# Side-chain swaps in a minibinder against a Type VI secretion protein

The target was a Type VI secretion protein from Burkholderiaceae, possibly a single domain of it: MLLGFGGNRVAWSGLALVASRDANDDSPIAVDLVFVSDDAMLARVSGLSSAQWFDTRSDLAATFPKSVRYLSWEIVPGQRIEVPAAALRGPRAAAAFVFANYASPGAHRVRLQQFSGRPALMLEGRTFTVSTTP

The starting minibinder was: MSAEVIVYEKDGFIIYRVEVNGNSSLFEAPSSNREEILRLYRKRAEDLRERGQEEQYEIVMAIIEALEQ

Computed backbone of the complex, before any changes:
């Protein structure tokens, strides 16, 4: 996929987060939508597990404010969050990632391939998936 | 940081809007889950406080306080 000039326009029509009743051993989950603005930060974030992201996000954003930004939500099992398009707008991005702070081991990281449509995060017991409708 | 939460019930659901620094999201869950949702958020708030995650703690406390009204 070719990046547009200065990155991709963030054009999602919205975002849904849906947590099953057994998500994360019946425990709350922090979810971050992370935007990176250059190839160096893209490479760095691509190598992080969710635990590493959540441990280092404040320092990364403070140190490299033009290279990385993120939006955060706290979701509990059995809950749904609807995020409007306006809350997702912002500068063009080279890539976007979702991190979900599961207690279980794993990267718990998904790179979003498109910046349009309406992504939905389906948070299950020990993993999550992303689907996007046009 | 500013965090505002407005809670209402409609058609058997608890619905709350969480606004942080001008960005809002709409949360919903069945009304029958109210007490379990509060229990989970209180547990989360304790964990956040112990870890020194002040910004997230304030957001979760705003949610708890609004749900308790």
């Amino acid at each position: 996929m070719l990046l547009g000039f200065g990155g991709n326009r963030v054009a999602w029509s919205g975002l849904a987060l849906v947590a099953s009743r057994d998500a994360n051993d019946d425990s709350p989950i922090a979810v971050d939508l992370v935007f990176v603005s250059d190839d160096a930060m893209l490479a760095r974030v691509s190598g992080l597990s969710s635990a590493q992201w959540f441990d280092t996000r404040s320092d990364l954003a403070a140190t490299f404010p033009k290279s990385v930004r993120y939006l955060s939500w706290e979701i509990v099992p059995g809950q749904r969050i609807e995020v409007p398009a306006a809350a997702l707008r912002g500068p063009r991005a080279a890539a976007a990632f979702v991190f979900a702070n599961y207690a279980s081991p794993g990267a718990h990281r998904v790179r979003l391939q498109q910046f349009s449509g309406r992504p939905a995060l389906m948070l299950e017991g020990r993993t999550f998936t992303v689907s996007t409708t046009p | 940081m500013s965090a505002e939460v407005i809670v209402y019930e409609k058609d058997g659901f608890i619905i709350y809007r969480v606004e942080v620094n001008g960005n809002s999201s709409l949360f919903e869950a069945p009304s029958s889950n109210r007490e379990e949702i509060l229990r989970l958020y209180r547990k989360r708030a304790e964990d956040l406080r112990e870890r020194g995650q002040e910004e997230q703690y304030e957001i979760v406390m705003a949610i708890i306080e609004a749900l308790e009204q």

Every structure and binding change described here was computed, and none was measured.

1. Relative to the starting design, F27->Y was predicted to bind far better. Both rings, on the binder's third strand, lay against target Q79 and I81. The new hydroxyl showed no bond of its own, but binder Y41 now touched target E74 and hydrogen-bonded to its backbone, so the benefit may have been indirect. This mutant became the parent.

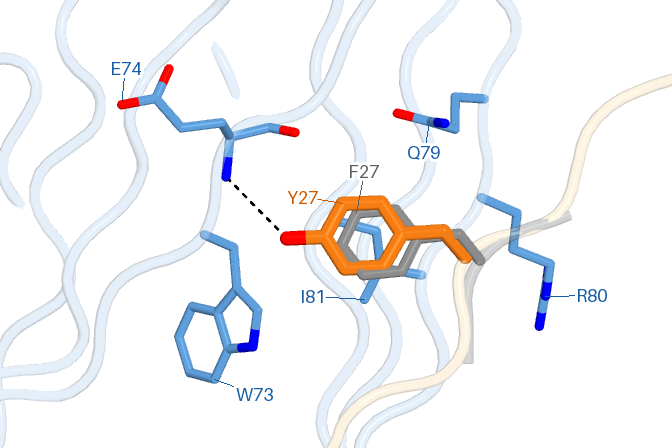
F27->Y beside target W73, E74, Q79, R80 and I81, with the old side chain gray, the new one orange and target residues blue. Dashes in these pictures mark polar contacts in a single prediction; the text counts only contacts that most of the models share.

2. The V60->T mutant, modelled with the target, seemed a much weaker binder than the parent and was dropped. Valine, in the binder's second helix, had rested against target E74. Threonine did not keep that contact, and binder Y41 lost its packing there too. Since the two side chains are similar in size, polarity was the likely problem.

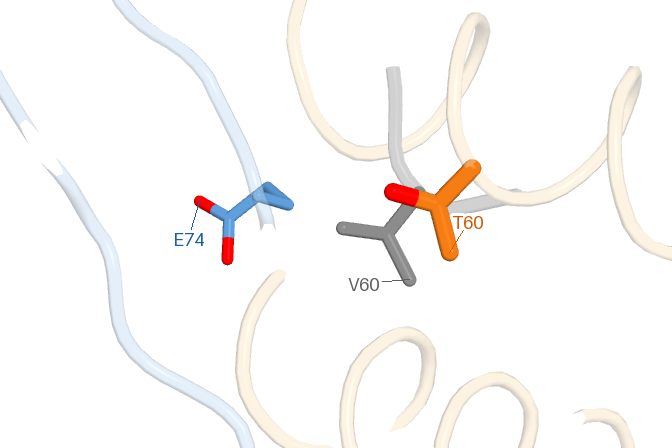
V60->T with target E74.

3. The predicted effect of Q53->E was stronger binding. The glutamine, in a binder loop, had only grazed target R57. Glutamate offered a negative charge at the same reach and formed a salt bridge with it, which plausibly explained the gain. The swap was kept.

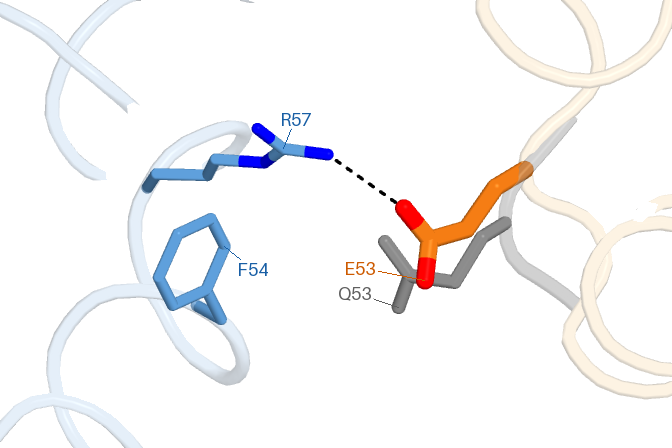
Q53->E with target F54 and R57.

4. When S25->P and Y27->M were introduced on the third strand, the predicted complex was far weaker. Proline, which cannot donate a hydrogen bond, traded serine's bond to target W73 for contact with target I81. Methionine still reached I81 but no longer touched target Q79. Either swap could have done the damage, and neither was kept.

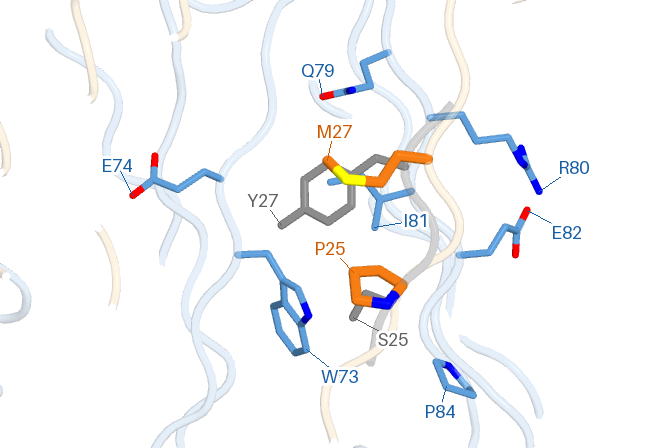
S25->P and Y27->M with target W73, Q79 and I81 and their neighbours.

5. Against the parent, the combination of N23->D, N33->D, L38->I and I59->V was predicted to bind better. Binder position 23, on the third strand, stayed against target A87, while helical positions 38 and 59 had no lasting target contact before or after. In the first helix, N33 had brushed target R21 and G78, and D33 now made a salt bridge with R21. That was a tempting explanation, though untested alone. All four swaps went forward.

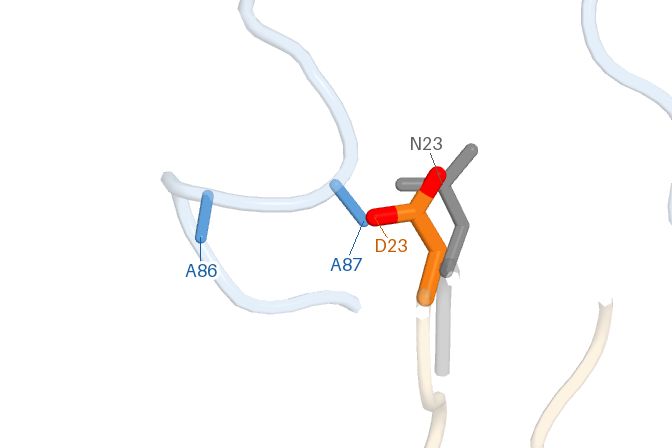
N23->D with target A86 and A87.

6. The mutant carrying E28->R, D33->S, L48->R and E53->V was modelled as a far weaker binder and was discarded. It could not be placed reliably, so its contacts were unknown. In the parent, binder E28 had paired backbones with target R80, L48 had grazed target E74, and D33 and E53 had bridged to target R21 and R57. Removing acids and adding arginines near these positive target residues may have been costly.

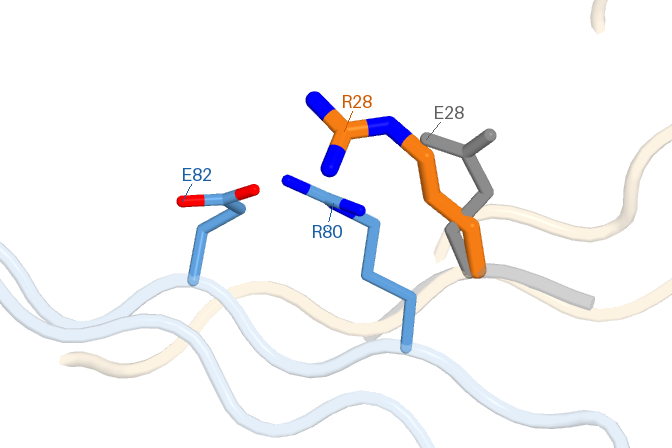
E28->R with target R80 and E82, the mutant overlaid on the parent's pose.

7. The expected effect of E4->K was to leave binding about the same. Neither residue, on the binder's first strand, held a contact with the target, which probably explained why even a charge reversal mattered little. The parent stayed.

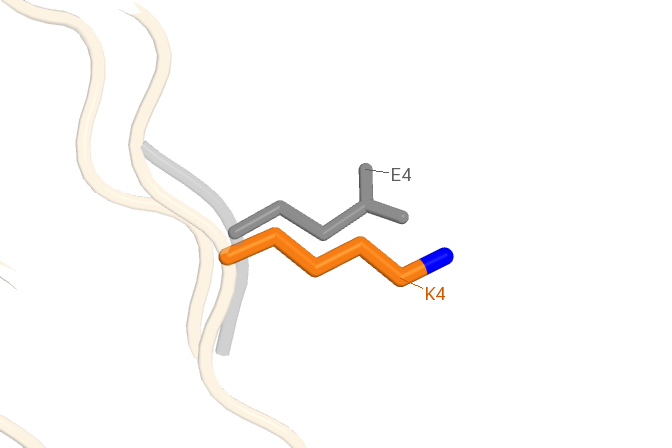
E4->K, with no target residue near enough to draw.

8. With S25->T, L26->A, Y27->W and V60->T introduced, the computed complex was much weaker, and it was set aside. No trustworthy placement emerged. The swaps altered the strand residues that had met target W73, E82 and I81, along with the valine against target E74. Because V60->T had already been damaging alone, the result said little about the others.

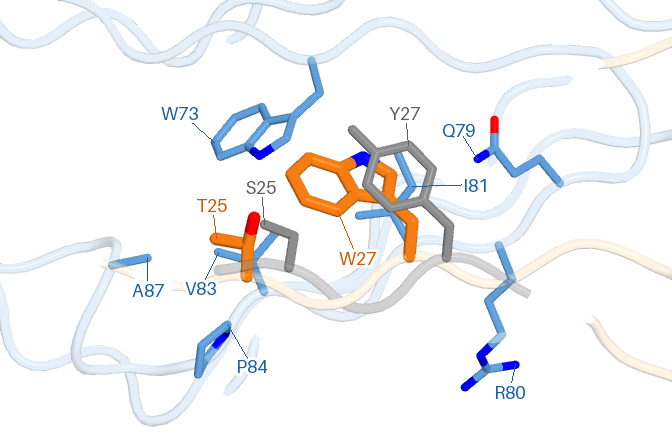
S25->T and Y27->W with target W73, Q79, I81 and V83 and their neighbours.

9. Compared with the parent, K43->T was predicted to bind about equally well and was not retained. The lysine, in the binder's first helix, had just skimmed target S27, and the shorter threonine made no persistent contact. That marginal touch was apparently dispensable.

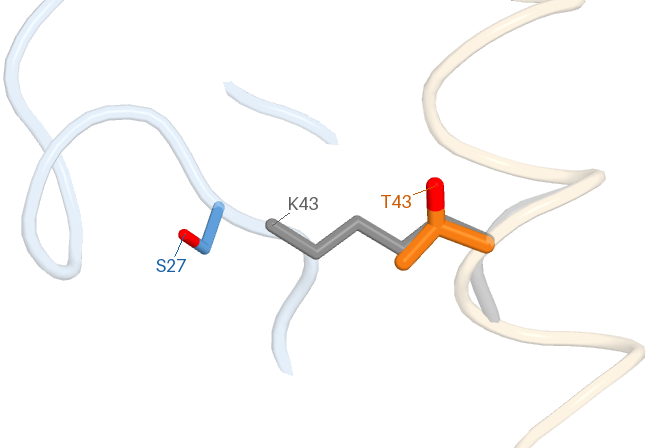
K43->T with target S27.

10. The L26->F, Y27->I mutant was modelled as a seemingly far weaker binder. Binder F26 kept the backbone bond to target E82 and added contact with target P84, while I27 met target Q79 and I81. Elsewhere, however, binder S25 lost its bond to target W73, I37 left target V76, and Y41 lost its bond to the backbone of target E74. Extra local packing apparently could not compensate, and the parent stayed.

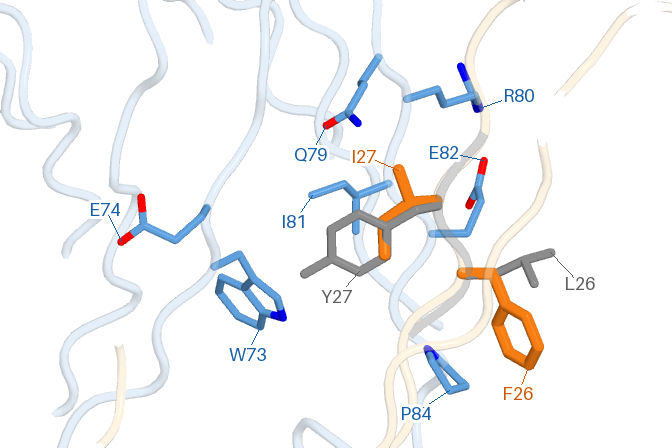
L26->F and Y27->I with target Q79, I81, E82 and P84 and their neighbours.

11. The predicted effect of Y27->M alone was much weaker binding. Methionine touched target Q79 as well as I81, and binder S25 and E28 gained contact with target V83 and R80. Yet the bond from S25 to target W73 disappeared. Tyrosine may have held this strand in place better than a flexible chain could, and it was retained.

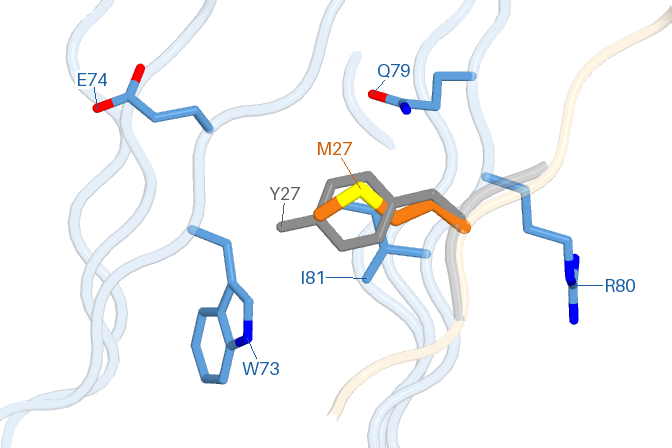
Y27->M with target W73, E74, Q79, R80 and I81.

12. When R51->A and E53->D were introduced, the predicted complex was essentially no different. Alanine, in the binder's first helix, gave up a salt bridge to target D55, while the shorter acid in the loop still paired with target R57. The D55 bridge therefore looked expendable, unless other shifts offset its loss, such as binder Y27 regaining target Q79. Neither swap was kept.

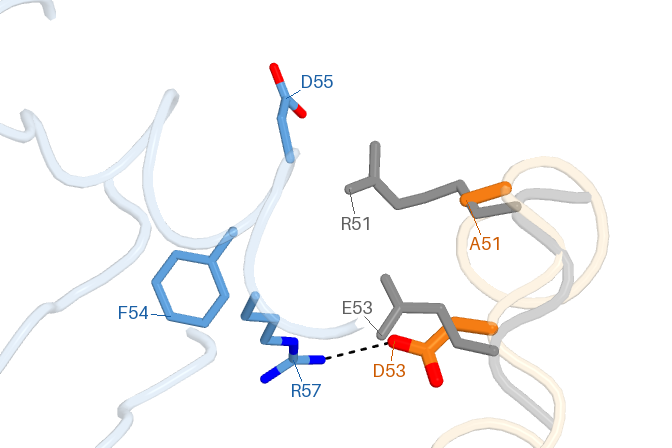
R51->A and E53->D with target F54, D55 and R57.

13. Relative to the parent, Y16->W with Q56->Y was expected to bind far worse and was dropped. On the binder's second strand, tryptophan touched target Q79 but lost tyrosine's hydrogen bond to it. In the second helix, Y56 exchanged glutamine's bond to target E74 for one to target S72, and also lay against target R57. Binder Y41 lost its packing on E74. The bulkier residues may have disturbed the fit, though their effects could not be separated.

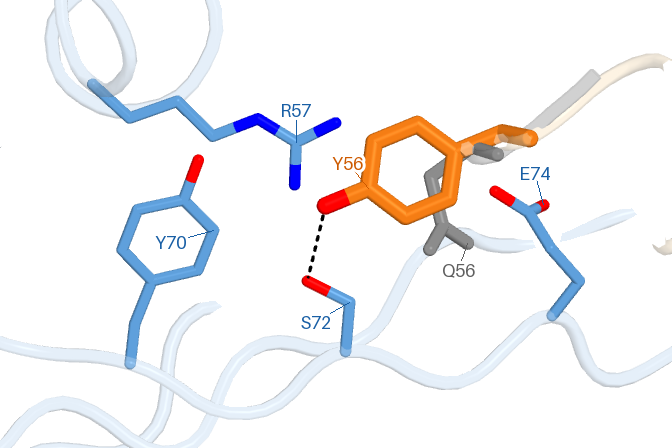
Q56->Y with target R57, Y70, S72 and E74.

14. The I14->L, V60->L mutant, modelled with the target, seemed a stronger binder. Binder position 14, on the second strand, stayed clear of the target, and L60 still rested against target E74. Binder Q56 switched from hydrogen bonding to packing on E74, and R44 left target P28. A larger nonpolar residue at 60 may have fitted better, but the contacts did not settle this, and neither swap was tried alone. This became the parent.

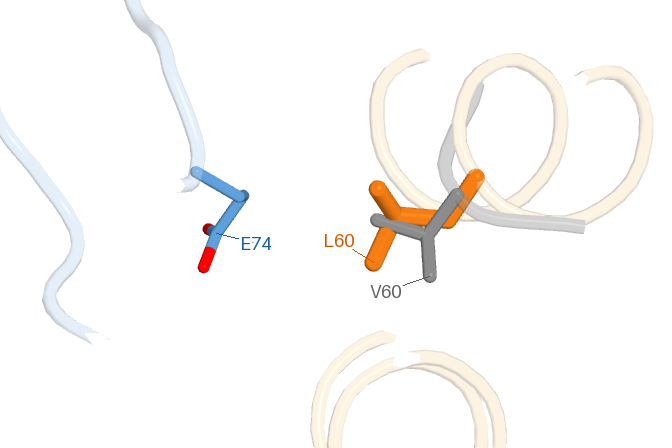
V60->L with target E74.

15. The expected effect of R44->K was neither stronger nor weaker binding. Lysine, in the binder's first helix, preserved the packing and salt bridge with target E74 and avoided arginine's closeness to the like-charged target R57. Binder Y41 lost its hydrogen bonds to target E74 and Q79, and Q56 left E74, perhaps cancelling any benefit. Arginine stayed.

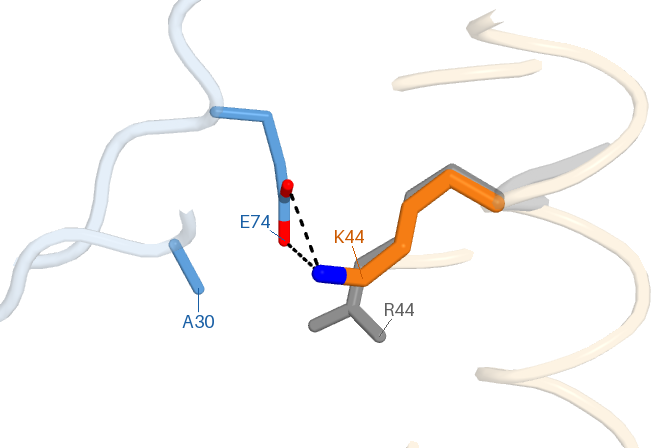
R44->K with target A30 and E74.

16. When S24->M and S25->Q were introduced on the third strand, the modelled complex was far weaker, and both were discarded. Binder S24 had grazed target P84 and A87, and methionine grazed only P84. Glutamine still bonded to target W73, so that bond alone was not enough. Binder Y41's bond to the backbone of target E74 and Q56's packing there were lost, hinting that the longer side chains shifted the binder.

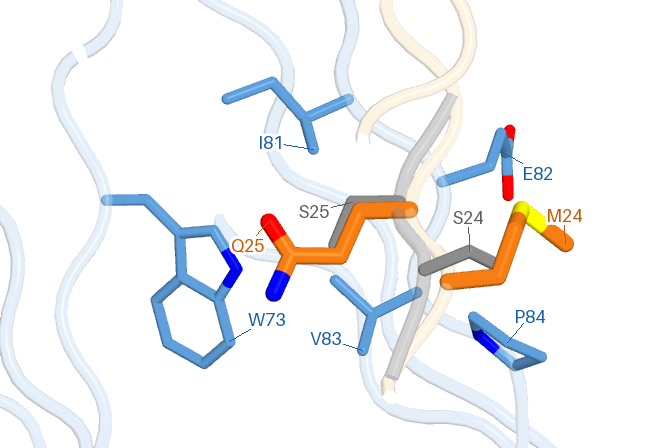
S24->M and S25->Q with target W73, I81, E82, V83 and P84.

17. Against the parent, L26->Y with L48->F was predicted to bind about the same. Binder Y26 kept the backbone bond to target E82 and reached target P84. In the first helix, F48 settled against target E74, which leucine had hardly touched. These gains may have been offset as binder Y41 lost its bonds to target E74 and Q79, and R51 its bridge to target D55. The parent stayed.

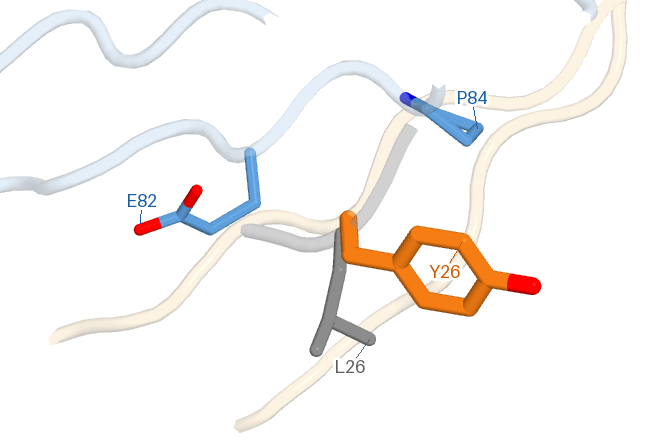
L26->Y with target E82 and P84.

The best design was mutant 14, predicted to bind far better than the start and modelled with a confident interface. It carried I14->L, N23->D, F27->Y, N33->D, L38->I, Q53->E, I59->V and V60->L.

Its sequence was: MSAEVIVYEKDGFLIYRVEVNGDSSLYEAPSSDREEIIRLYRKRAEDLRERGEEEQYEVLMAIIEALEQ

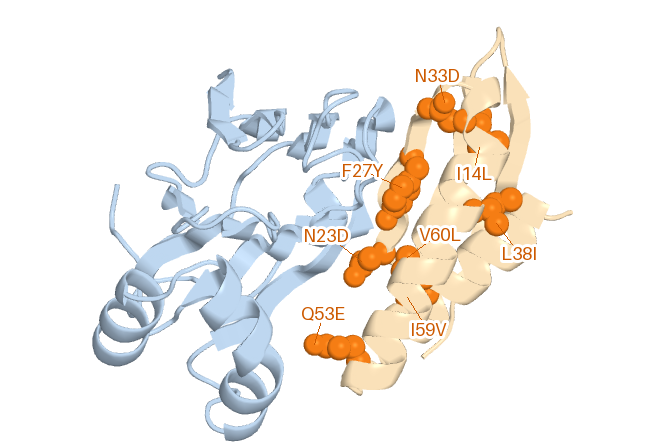
The final complex, with the target pale blue, the binder pale orange and side chains differing from the start as orange spheres.

For this target, the predictions favored a binder strand whose positions 26 and 28 paired backbones with target E82 and R80. On that strand they preferred tyrosine at 27 against target I81, and a small serine at 25 bonded to target W73. Around target E74 they favored Y41, a positive residue at 44 and a nonpolar one at 60. Binder Y16, bonded to target Q79, and I37 and L40, against target V76 and P28, completed this surface. At its edges, the predictions favored an acid at 53 facing target R57 and, less certainly, one at 33 facing target R21.

Binder positions 4 and 43 looked tolerant. The clearest swaps to avoid were methionine at 27 and threonine at 60. On the evidence of combined swaps only, the predictions also discouraged proline at 25, longer residues at 24 and 25, larger aromatics at 16 and 56, and stripping the acids that faced the target's arginines.